The target is the RelE/StbE replicon stabilization toxin from Archaeoglobales.

Target sequence: MKRSKENFRVRLSPKAKKFLNKLPKNDRERILSVLGALRENPFSLNIRKLEGTEFHRVRAGRIYRIIIHIDWENRIVVVFKIDKREKVYDRL

Starting minibinder sequence: MNKDLELSKEEEEALKELIKIYLKKGPIAKGSKVNVKGIELTILEEQSNQGFNKLLVRLEDGRIYVIYFPDDKKKPFYHIQKVN

Predicted complex (target, then binder):
């Protein structure tokens, strides 16, 4: 039985899944840890709103950024892109 | 049919096509009525910033949805939420 400790579902875009699957193991595990934290409580993370949008950025270590939207009513975190910080805003 | 959203299969396909039109042709004027796959949609708001887009859309019967999607033309990814 279990588990209703995860308060949010996380959906990843195909592009985000592809990027994650290509990462070295340690980098991938770091990002998976951030995604786990999003499932438990997005407020536990330092989430920065992208000005003029309803999207947010989450850091995963020094190098990686995750672009999300949070559907609070349905408790879904939607991950649109994962990339290196200097590339995450390049064309999606 | 997406029961959580209360959208028919045809209605959801129309919203997917609207996203494709937006990504190919660019912004659609606020207040415009468009017919997409036989479904009449009114664009209540559109916003675009840094490759991330939001459309607020009303169906003919008054149901309102917001759609979030990136500027990715290859394989559209999106999230739809009921508003009312």
């Amino acid at each position: 039985m279990k588990r209703s400790k995860e308060n949010f579902r996380v959906r990843l875009s195909p592009k985000a899944k592809k990027f994650l699957n290509k990462l070295p193991k340690n980098d991938r595990e770091r990002i998976l840890s951030v995604l786990g934290a999003l499932r438990e409580n997005p407020f536990s993370l330092n989430i920065r709103k992208l000005e003029g949008t309803e999207f947010h950025r989450v850091r995963a270590g020094r190098i990686y950024r995750i672009i999300i939207h949070i559907d609070w009513e349905n408790r879904i975190v939607v991950v649109f892109k994962i990339d290196k910080r200097e590339k995450v805003y390049d064309r999606l | 049919m997406n029961k959580d959203l209360e959208l028919s299969k045809e209605e959801e396909e129309a919203l997917k096509e609207l996203i494709k039109i937006y990504l190919k042709k660019g912004p659609i004027a606020k207040g415009s009525k468009v017919n997409v796959k036989g479904i009449e949609l009114t664009i209540l708001e559109e916003q675009s910033n840094q490759g991330f887009n939001k459309l607020l859309v009303r169906l003919e019967d008054g149901r309102i949805y917001v759609i979030y999607f990136p500027d990715d033309k290859k394989k559209p990814f999106y999230h739809i939420q009921k508003v009312n």

Every structure and outcome here reflects a computed prediction of the interface, and none is a laboratory measurement.

Is this binder improved by the replacement p.Phe52Tyr?

Result: It appears not; predicted binding worsens sharply. Phe52, on the binder's third strand, rests against the target's Leu50, Phe55, Ile67 and Leu92, whereas the mutant cannot be placed reliably. Tyrosine adds only a hydroxyl, which is probably costly to bury among these nonpolar side chains. The starting design remains the baseline, the design to build on and compare against.

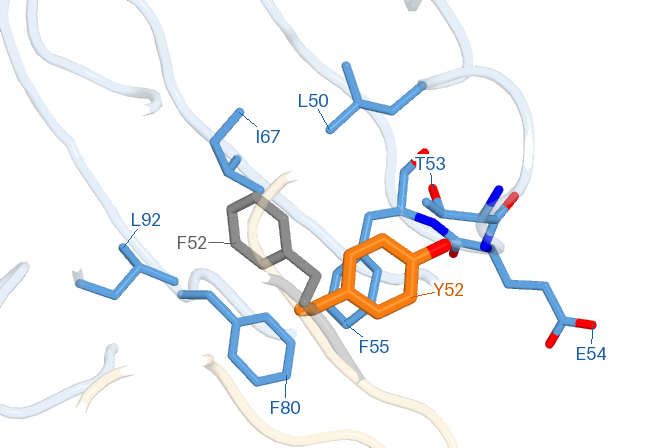
The p.Phe52Tyr mutant is overlaid on the earlier pose, with the old side chain gray, the new one orange, and target residues including Leu50, Phe55 and Ile67 blue. These views use one predicted model apiece and draw its polar contacts as dashes; only those that persist from model to model count as bonds in the text.

How does the p.Lys75Glu mutant fare against the target compared with the baseline?

Result: It is predicted to fare better. Lys75, in a binder loop, has no lasting partner, but glutamate leans on the target's Pro14 and forms a salt bridge with its Lys18. The gain could come from the new attraction or from removing a positive charge near a target lysine. This mutant becomes the baseline.

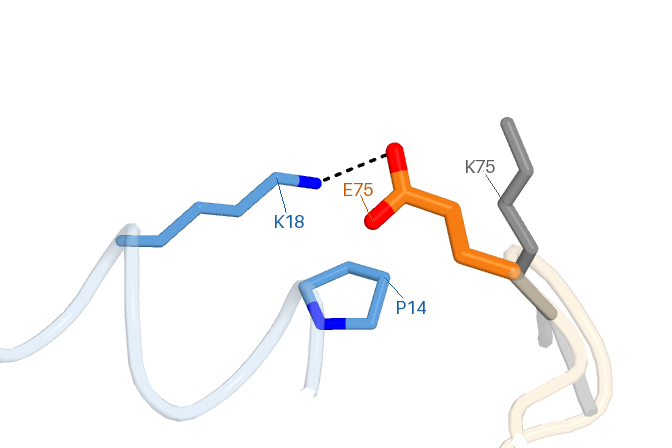
The p.Lys75Glu replacement is shown beside target Pro14 and Lys18.

For binding to the target, is p.Phe77Val an upgrade or a downgrade?

Result: A large predicted downgrade. The binder's loop residue Phe77 spreads across target Arg11, Leu12, Ser13, Pro14, Val78 and Phe80. Valine reaches only Ser13 and Phe80, so it seems too small to fill the site. A salt bridge gained between binder Asp72 and target Lys15 does not compensate.

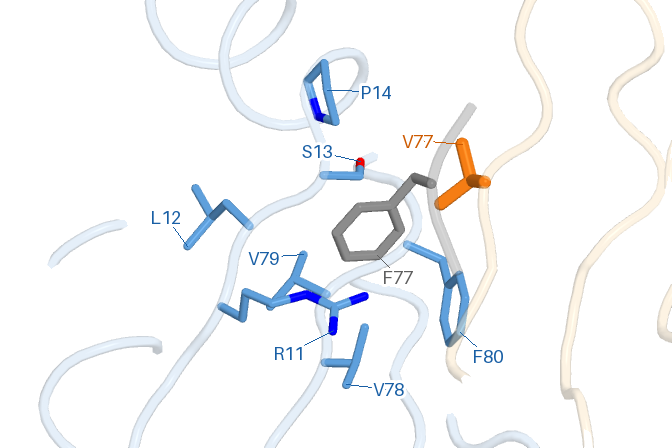
The p.Phe77Val replacement is shown with target Arg11 through Pro14 and Val78 through Phe80.

Is binding lost with p.Phe52Tyr/p.Glu75Phe/p.Tyr78Asn?

Result: Yes, predicted binding declines steeply, and no trustworthy complex emerges. In the baseline, binder Phe52 occupies the nonpolar patch, Glu75 pairs with target Lys18, and the backbone of loop residue Tyr78 hydrogen-bonds to target Arg11. Tyrosine at 52 is already damaging alone and may be enough to explain this; the other effects cannot be separated.

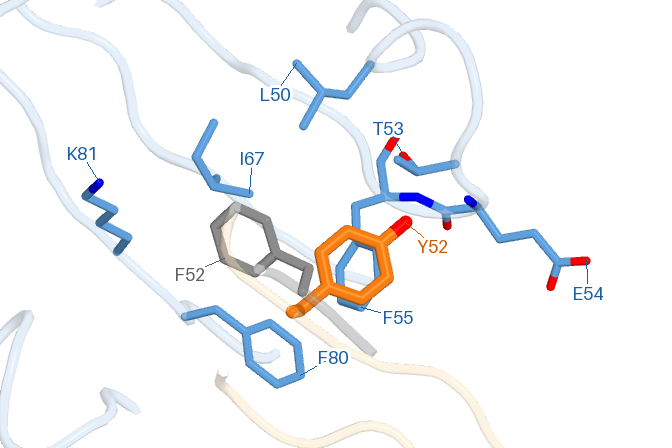
The p.Phe52Tyr replacement is overlaid on the earlier pose near target Leu50, Phe55, Ile67, Phe80 and Lys81.

What happens to binding if we go with p.Gln50Trp?

Result: It improves greatly in the prediction. Gln50, in a binder loop, hydrogen-bonds to the backbone of target Glu51. Tryptophan keeps that bond and also lies against target Leu50 and Tyr89, so its broad ring probably helps by burying more nonpolar surface. Elsewhere, binder Pro70 and Asp72 meet target Leu92 and Asp72 pairs with target Lys15, while binder Asn49 leaves target Thr53. Trp50 joins Glu75 in the baseline.

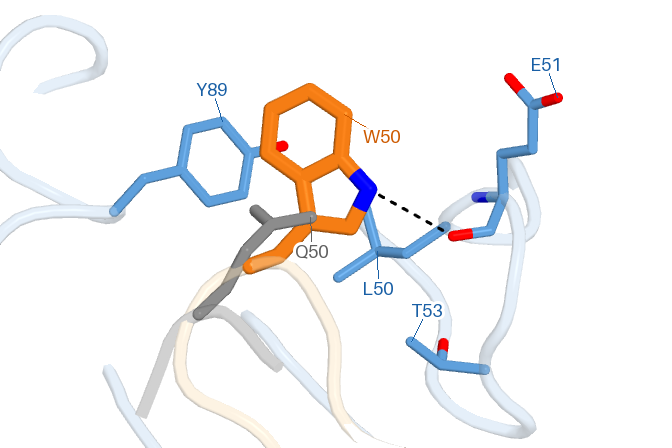
The p.Gln50Trp replacement is shown among target Leu50, Glu51, Thr53 and Tyr89.

What consequence does p.Asp4Asn/p.Asn49His/p.Phe52Leu have for binding?

Result: Modelled binding becomes stronger. On the binder's second strand, His49 trades asparagine's hydrogen bond to the target's Glu51 backbone for contact with its Thr53. The smaller Leu52 keeps target Phe55, Phe80 and Lys81 but releases Leu50 and Ile67. Binder loop position 4 has no stable contact in either form.

Other contacts shift too: binder Tyr68 reaches target Phe80, Trp50 exchanges its bond to target Glu51 for contact with Thr53, and target Lys15 bonds to the binder's Asp71 backbone while losing its salt bridge. No single replacement can take the credit, and all three enter the baseline.

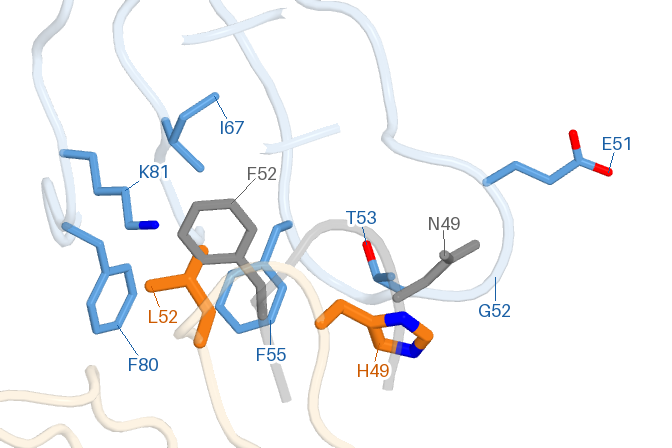
The p.Phe52Leu and p.Asn49His replacements are shown with target Glu51, Thr53, Phe55, Phe80 and Lys81.

Is the binder improved by p.His79Phe?

Result: It appears not; computed binding worsens. His79, on the binder's fifth strand, hydrogen-bonds to target Arg11 and Asp71 while nestling against Ile76 and Val78. Phenylalanine preserves the packing and adds target His69, but its ring cannot make those hydrogen bonds, a likely cause of the decline. Binder contacts with target Lys15 also disappear.

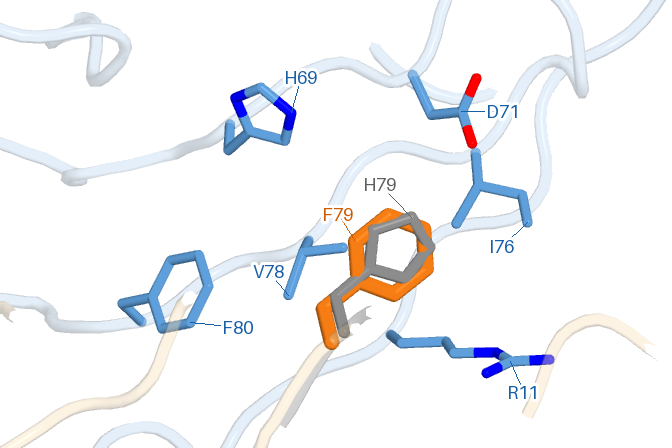
The p.His79Phe replacement is shown among target Arg11, His69, Asp71, Ile76 and Val78.

How does p.Gln47Met/p.Lys54Met/p.His79Gln fare compared with the baseline?

Result: It is predicted to fare much worse. On the binder's second strand, Met47 reaches target Thr53 and Phe55, where glutamine only grazes Gly52. On the third, Met54 gives up lysine's salt bridge to target Glu54, which also loses its hydrogen bond from binder Tyr68. Gln79 holds target Arg11 and Val78 but not Asp71 or Ile76. Leaving these target acids without their partners plausibly hurts, though the blame cannot be divided.

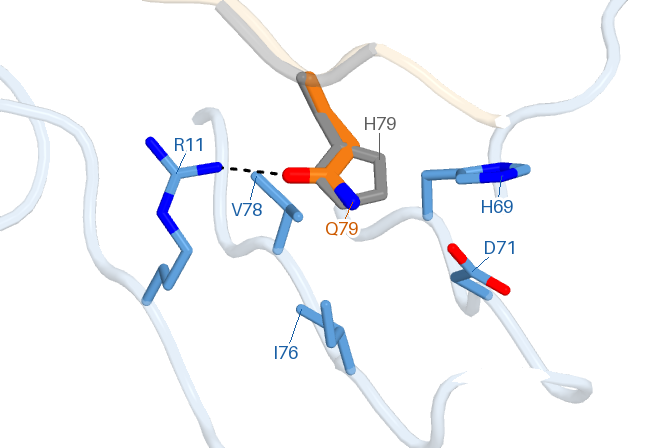
The p.His79Gln replacement is shown with target Arg11, His69, Asp71, Ile76 and Val78.

Is the p.His79Lys mutant an upgrade or a downgrade?

Result: A large downgrade, as modelled. Lysine forms a salt bridge with target Asp71 and still touches Ile76 and Val78, but loses the bond to Arg11. Binder Gln81 also lets go of target His69, and Trp50 of target Leu50 and Thr53. A complementary charge on a long, flexible chain seems a poor substitute for a compact polar ring.

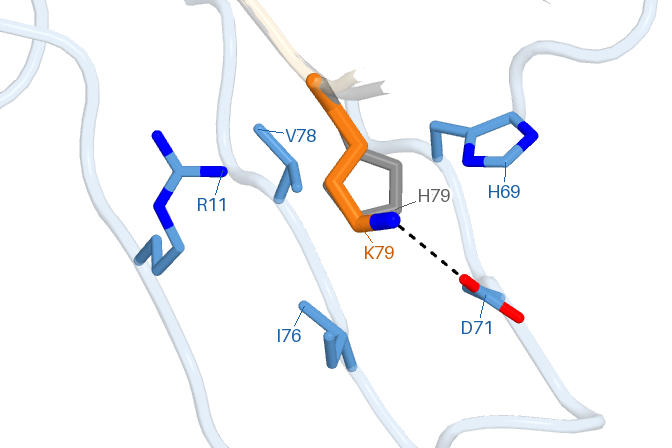
The p.His79Lys replacement is shown near target Arg11, Asp71, Ile76 and Val78.

Is binding lost with p.Glu75Gln?

Result: No, it is predicted to be preserved. Glutamine stays against target Pro14 without the salt bridge to Lys18. That bridge therefore seems to add little, suggesting that the earlier gain at binder position 75 owes more to removing lysine. The baseline keeps Glu75.

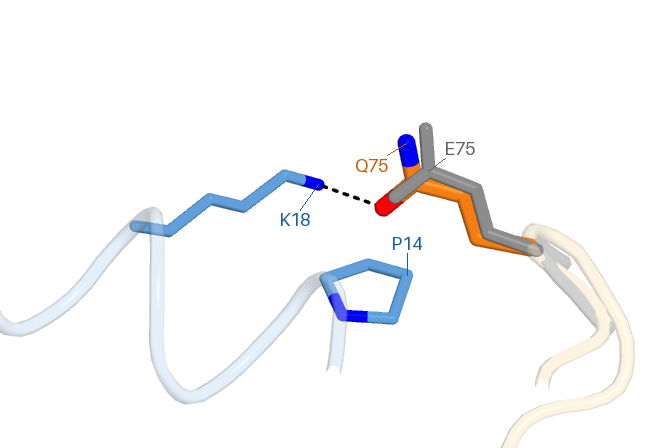
The p.Glu75Gln replacement is shown beside target Pro14 and Lys18.

What happens to binding if we choose p.His49Thr?

Result: Very little; predicted binding is roughly unchanged. Histidine rests on target Thr53, which the shorter threonine only brushes. Binder Trp50 also leaves Thr53 and Asp72 leaves target Lys15, while binder Gln47 gains a hydrogen bond to the target's Gly52 backbone. These changes may be minor or may cancel out. His49 stays.

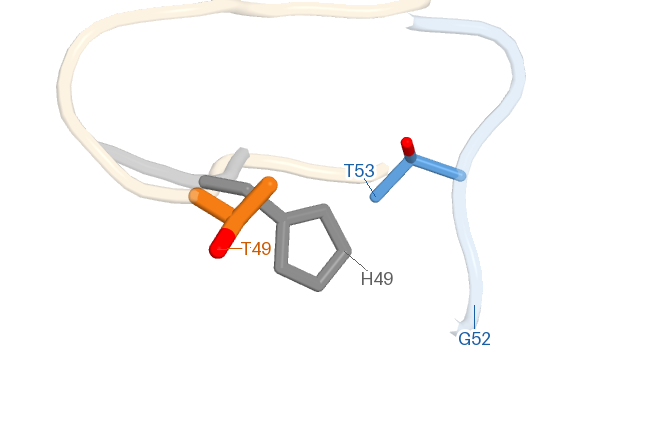
The p.His49Thr replacement is shown beside target Gly52 and Thr53.

What consequence does p.Phe77Tyr have for binding to the target?

Result: Computed binding becomes much weaker. Tyrosine touches the same target residues as phenylalanine, and although binder Asp71 and Asp72 lose hold of target Lys15, the contacts do not readily explain so large a drop. Perhaps the site has no good way to accommodate a hydroxyl.

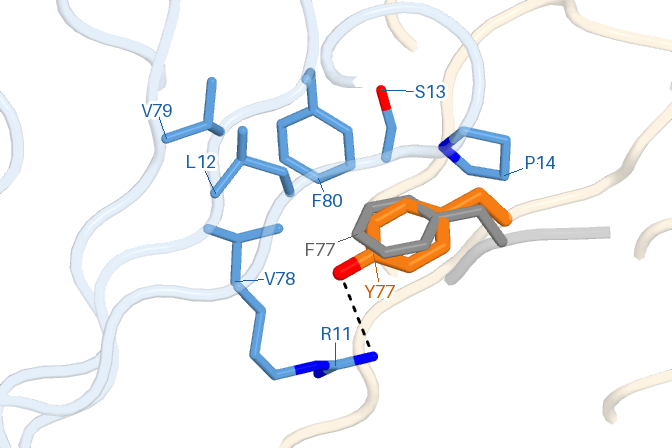
The p.Phe77Tyr replacement is shown with target Arg11 through Pro14 and Val78 through Phe80.

Does p.Lys54Phe/p.Asp72Ser/p.Glu75Lys improve this binder?

Result: It appears not; predicted binding worsens greatly, with no dependable bound arrangement. In the baseline, binder Lys54, Asp72 and Glu75 each meet an opposite charge, at target Glu54, Lys15 and Lys18 respectively. The mutant neutralizes the first two and reverses the third. Poorer charge matching is a reasonable explanation, but no replacement is isolated here.

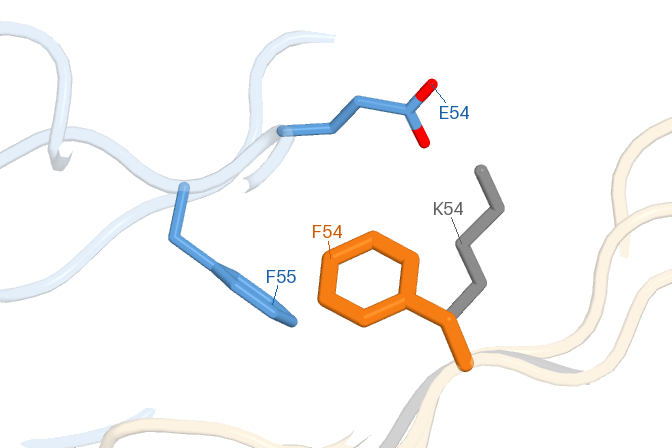
The p.Lys54Phe replacement is overlaid on the earlier pose beside target Glu54 and Phe55.

Briefly, how does p.Phe77Met fare next to the baseline?

Result: It fares far worse in the prediction. Methionine retains contact with target Arg11 through Pro14 and with Val78, but misses Phe80, and binder Trp50 slips off target Thr53. Taken with valine and tyrosine, this suggests that the site prefers a flat, rigid ring with no polar tip.

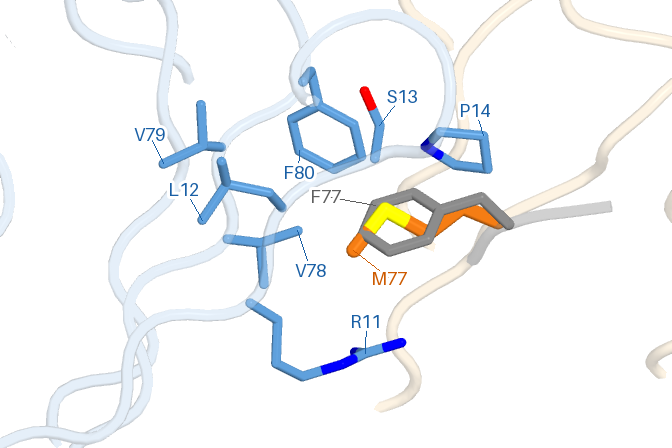
The p.Phe77Met replacement is shown among target Arg11 through Pro14, Val78 and Phe80.

Should we call p.His49Asn/p.Glu75Val/p.Gln81Ser an upgrade or a downgrade?

Result: Neither; the prediction is a sideways move. Binder Asn49 only skims target Thr53, and Val75 keeps target Pro14 without the Lys18 bridge. On the fifth strand, Ser81 hydrogen-bonds to target Asp71, where glutamine bonds to His69. Binder Asn2 and Gln47 gain bonds to target Asn74 and Gly52, perhaps offsetting those that binder Tyr68, Asp71 and His79 lose to target Glu54, Lys15 and Arg11. The baseline stands.

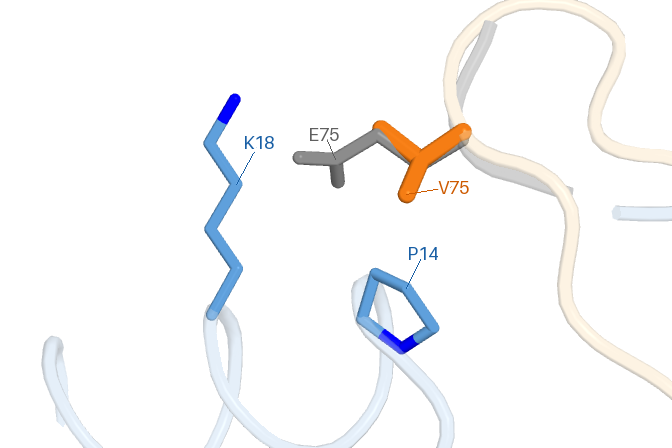
The p.Glu75Val replacement is shown beside target Pro14 and Lys18.

Do we lose binding with p.His79Ile?

Result: Yes, modelled binding falls sharply. Isoleucine lies against target His69, Val78 and Phe80, abandoning Ile76 and histidine's hydrogen bonds to Arg11 and Asp71. Binder Met1 and Gln81 pick up a contact with target Ile76 and a bond to target Asp71, without rescuing the mutant. A branched hydrocarbon apparently supplies neither the shape nor the polarity suited to this spot.

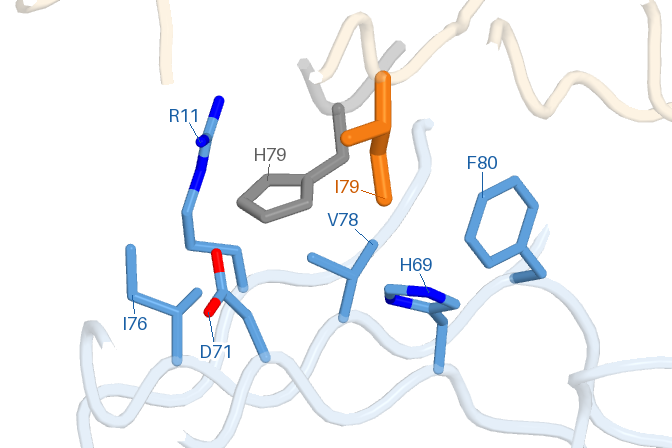
The p.His79Ile replacement is shown among target Arg11, His69, Asp71, Val78 and Phe80.

What happens to binding with p.Gln47Leu/p.Asp72Asn/p.Glu75Asp?

Result: It is predicted to weaken. Binder Leu47, like glutamine, hardly meets target Gly52. Asn72 loses contact with target Lys15, as does the neighboring binder backbone, and the shorter Asp75 touches target Pro14 without pairing with Lys18. Since that bridge is dispensable in other mutants, the loss around Lys15 is a plausible cause, though an unproven one.

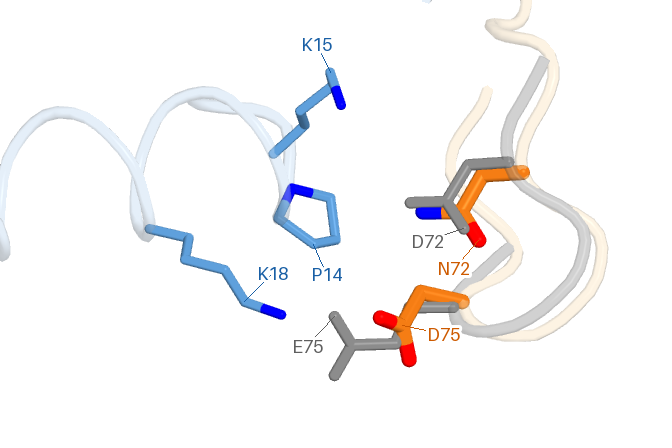
The p.Glu75Asp and p.Asp72Asn replacements are shown with target Pro14, Lys15 and Lys18.

What is the consequence of p.Asn53Thr/p.Phe69Met/p.His79Asp for binding?

Result: Predicted binding becomes far weaker, and the mutant finds no convincing position on the target. The baseline's strand residues Asn53 and Phe69 only graze target Phe55 and Phe80, while His79 bonds to target Asp71. Aspartate at 79 would set acid against acid, a likely problem, although the other replacements might also disturb the binder's sheet.

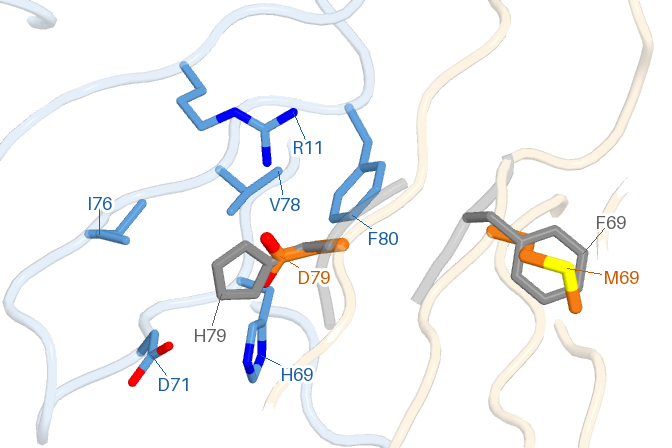
The p.His79Asp and p.Phe69Met replacements are overlaid on the earlier pose near target Arg11, Asp71, Val78 and Phe80.

Is this binder improved by p.Glu75Ala?

Result: It appears not; computed binding stays about the same. Even alanine keeps contact with target Pro14, and losing the Lys18 salt bridge again costs little. This supports the inference that avoiding a positive charge at binder position 75 matters more than supplying a negative one. Glu75 is retained.

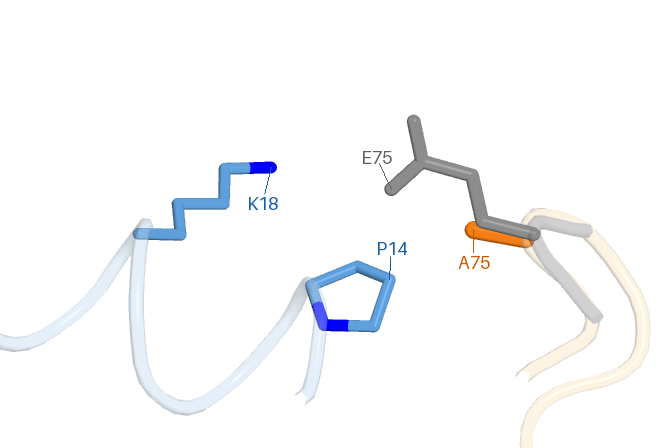
The p.Glu75Ala replacement is shown beside target Pro14 and Lys18.

The best design overall carries p.Asp4Asn/p.Asn49His/p.Gln50Trp/p.Phe52Leu/p.Lys75Glu. It is predicted to bind far better than the starting design, and its interface is modelled with confidence.

Final sequence: MNKNLELSKEEEEALKELIKIYLKKGPIAKGSKVNVKGIELTILEEQSHWGLNKLLVRLEDGRIYVIYFPDDKKEPFYHIQKVN

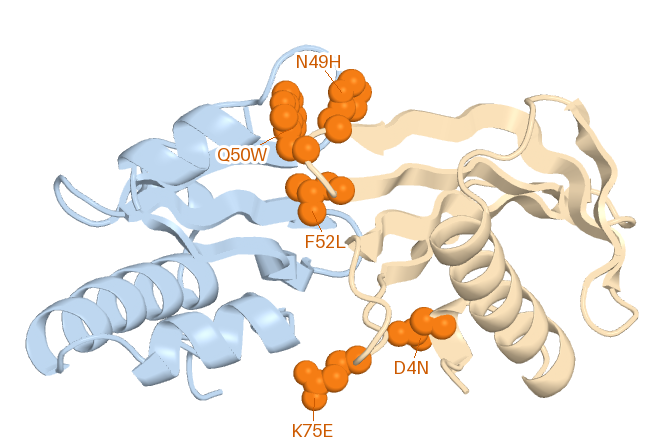
The whole final complex is shown with the target pale blue, the binder pale orange, and side chains that differ from the start as orange spheres.

What, then, does this target want from a binder? The predictions favor well-fitted, largely nonpolar side chains at binder positions 50, 52 and 77. Tryptophan at 50 brings the largest gain and, in the final complex, lies against target Leu50, Thr53 and Leu92. Leucine or phenylalanine suits 52, beside target Phe55 and Phe80. At 77, phenylalanine is strongly preferred to valine, methionine and tyrosine.

At binder position 79 they favor histidine, probably because it can both pack against target Ile76 and Val78 and hydrogen-bond to target Asp71 and Arg11. Binder Lys54 facing target Glu54, and binder Asp72 facing target Lys15, also look worth keeping, though that evidence comes only from combined replacements. Binder positions 49 and 75 allow more freedom. The predictions argue against adding a ring hydroxyl at 52 or 77, putting a charged or purely nonpolar side chain in place of His79, and placing lysine at 75 near the target's own lysines.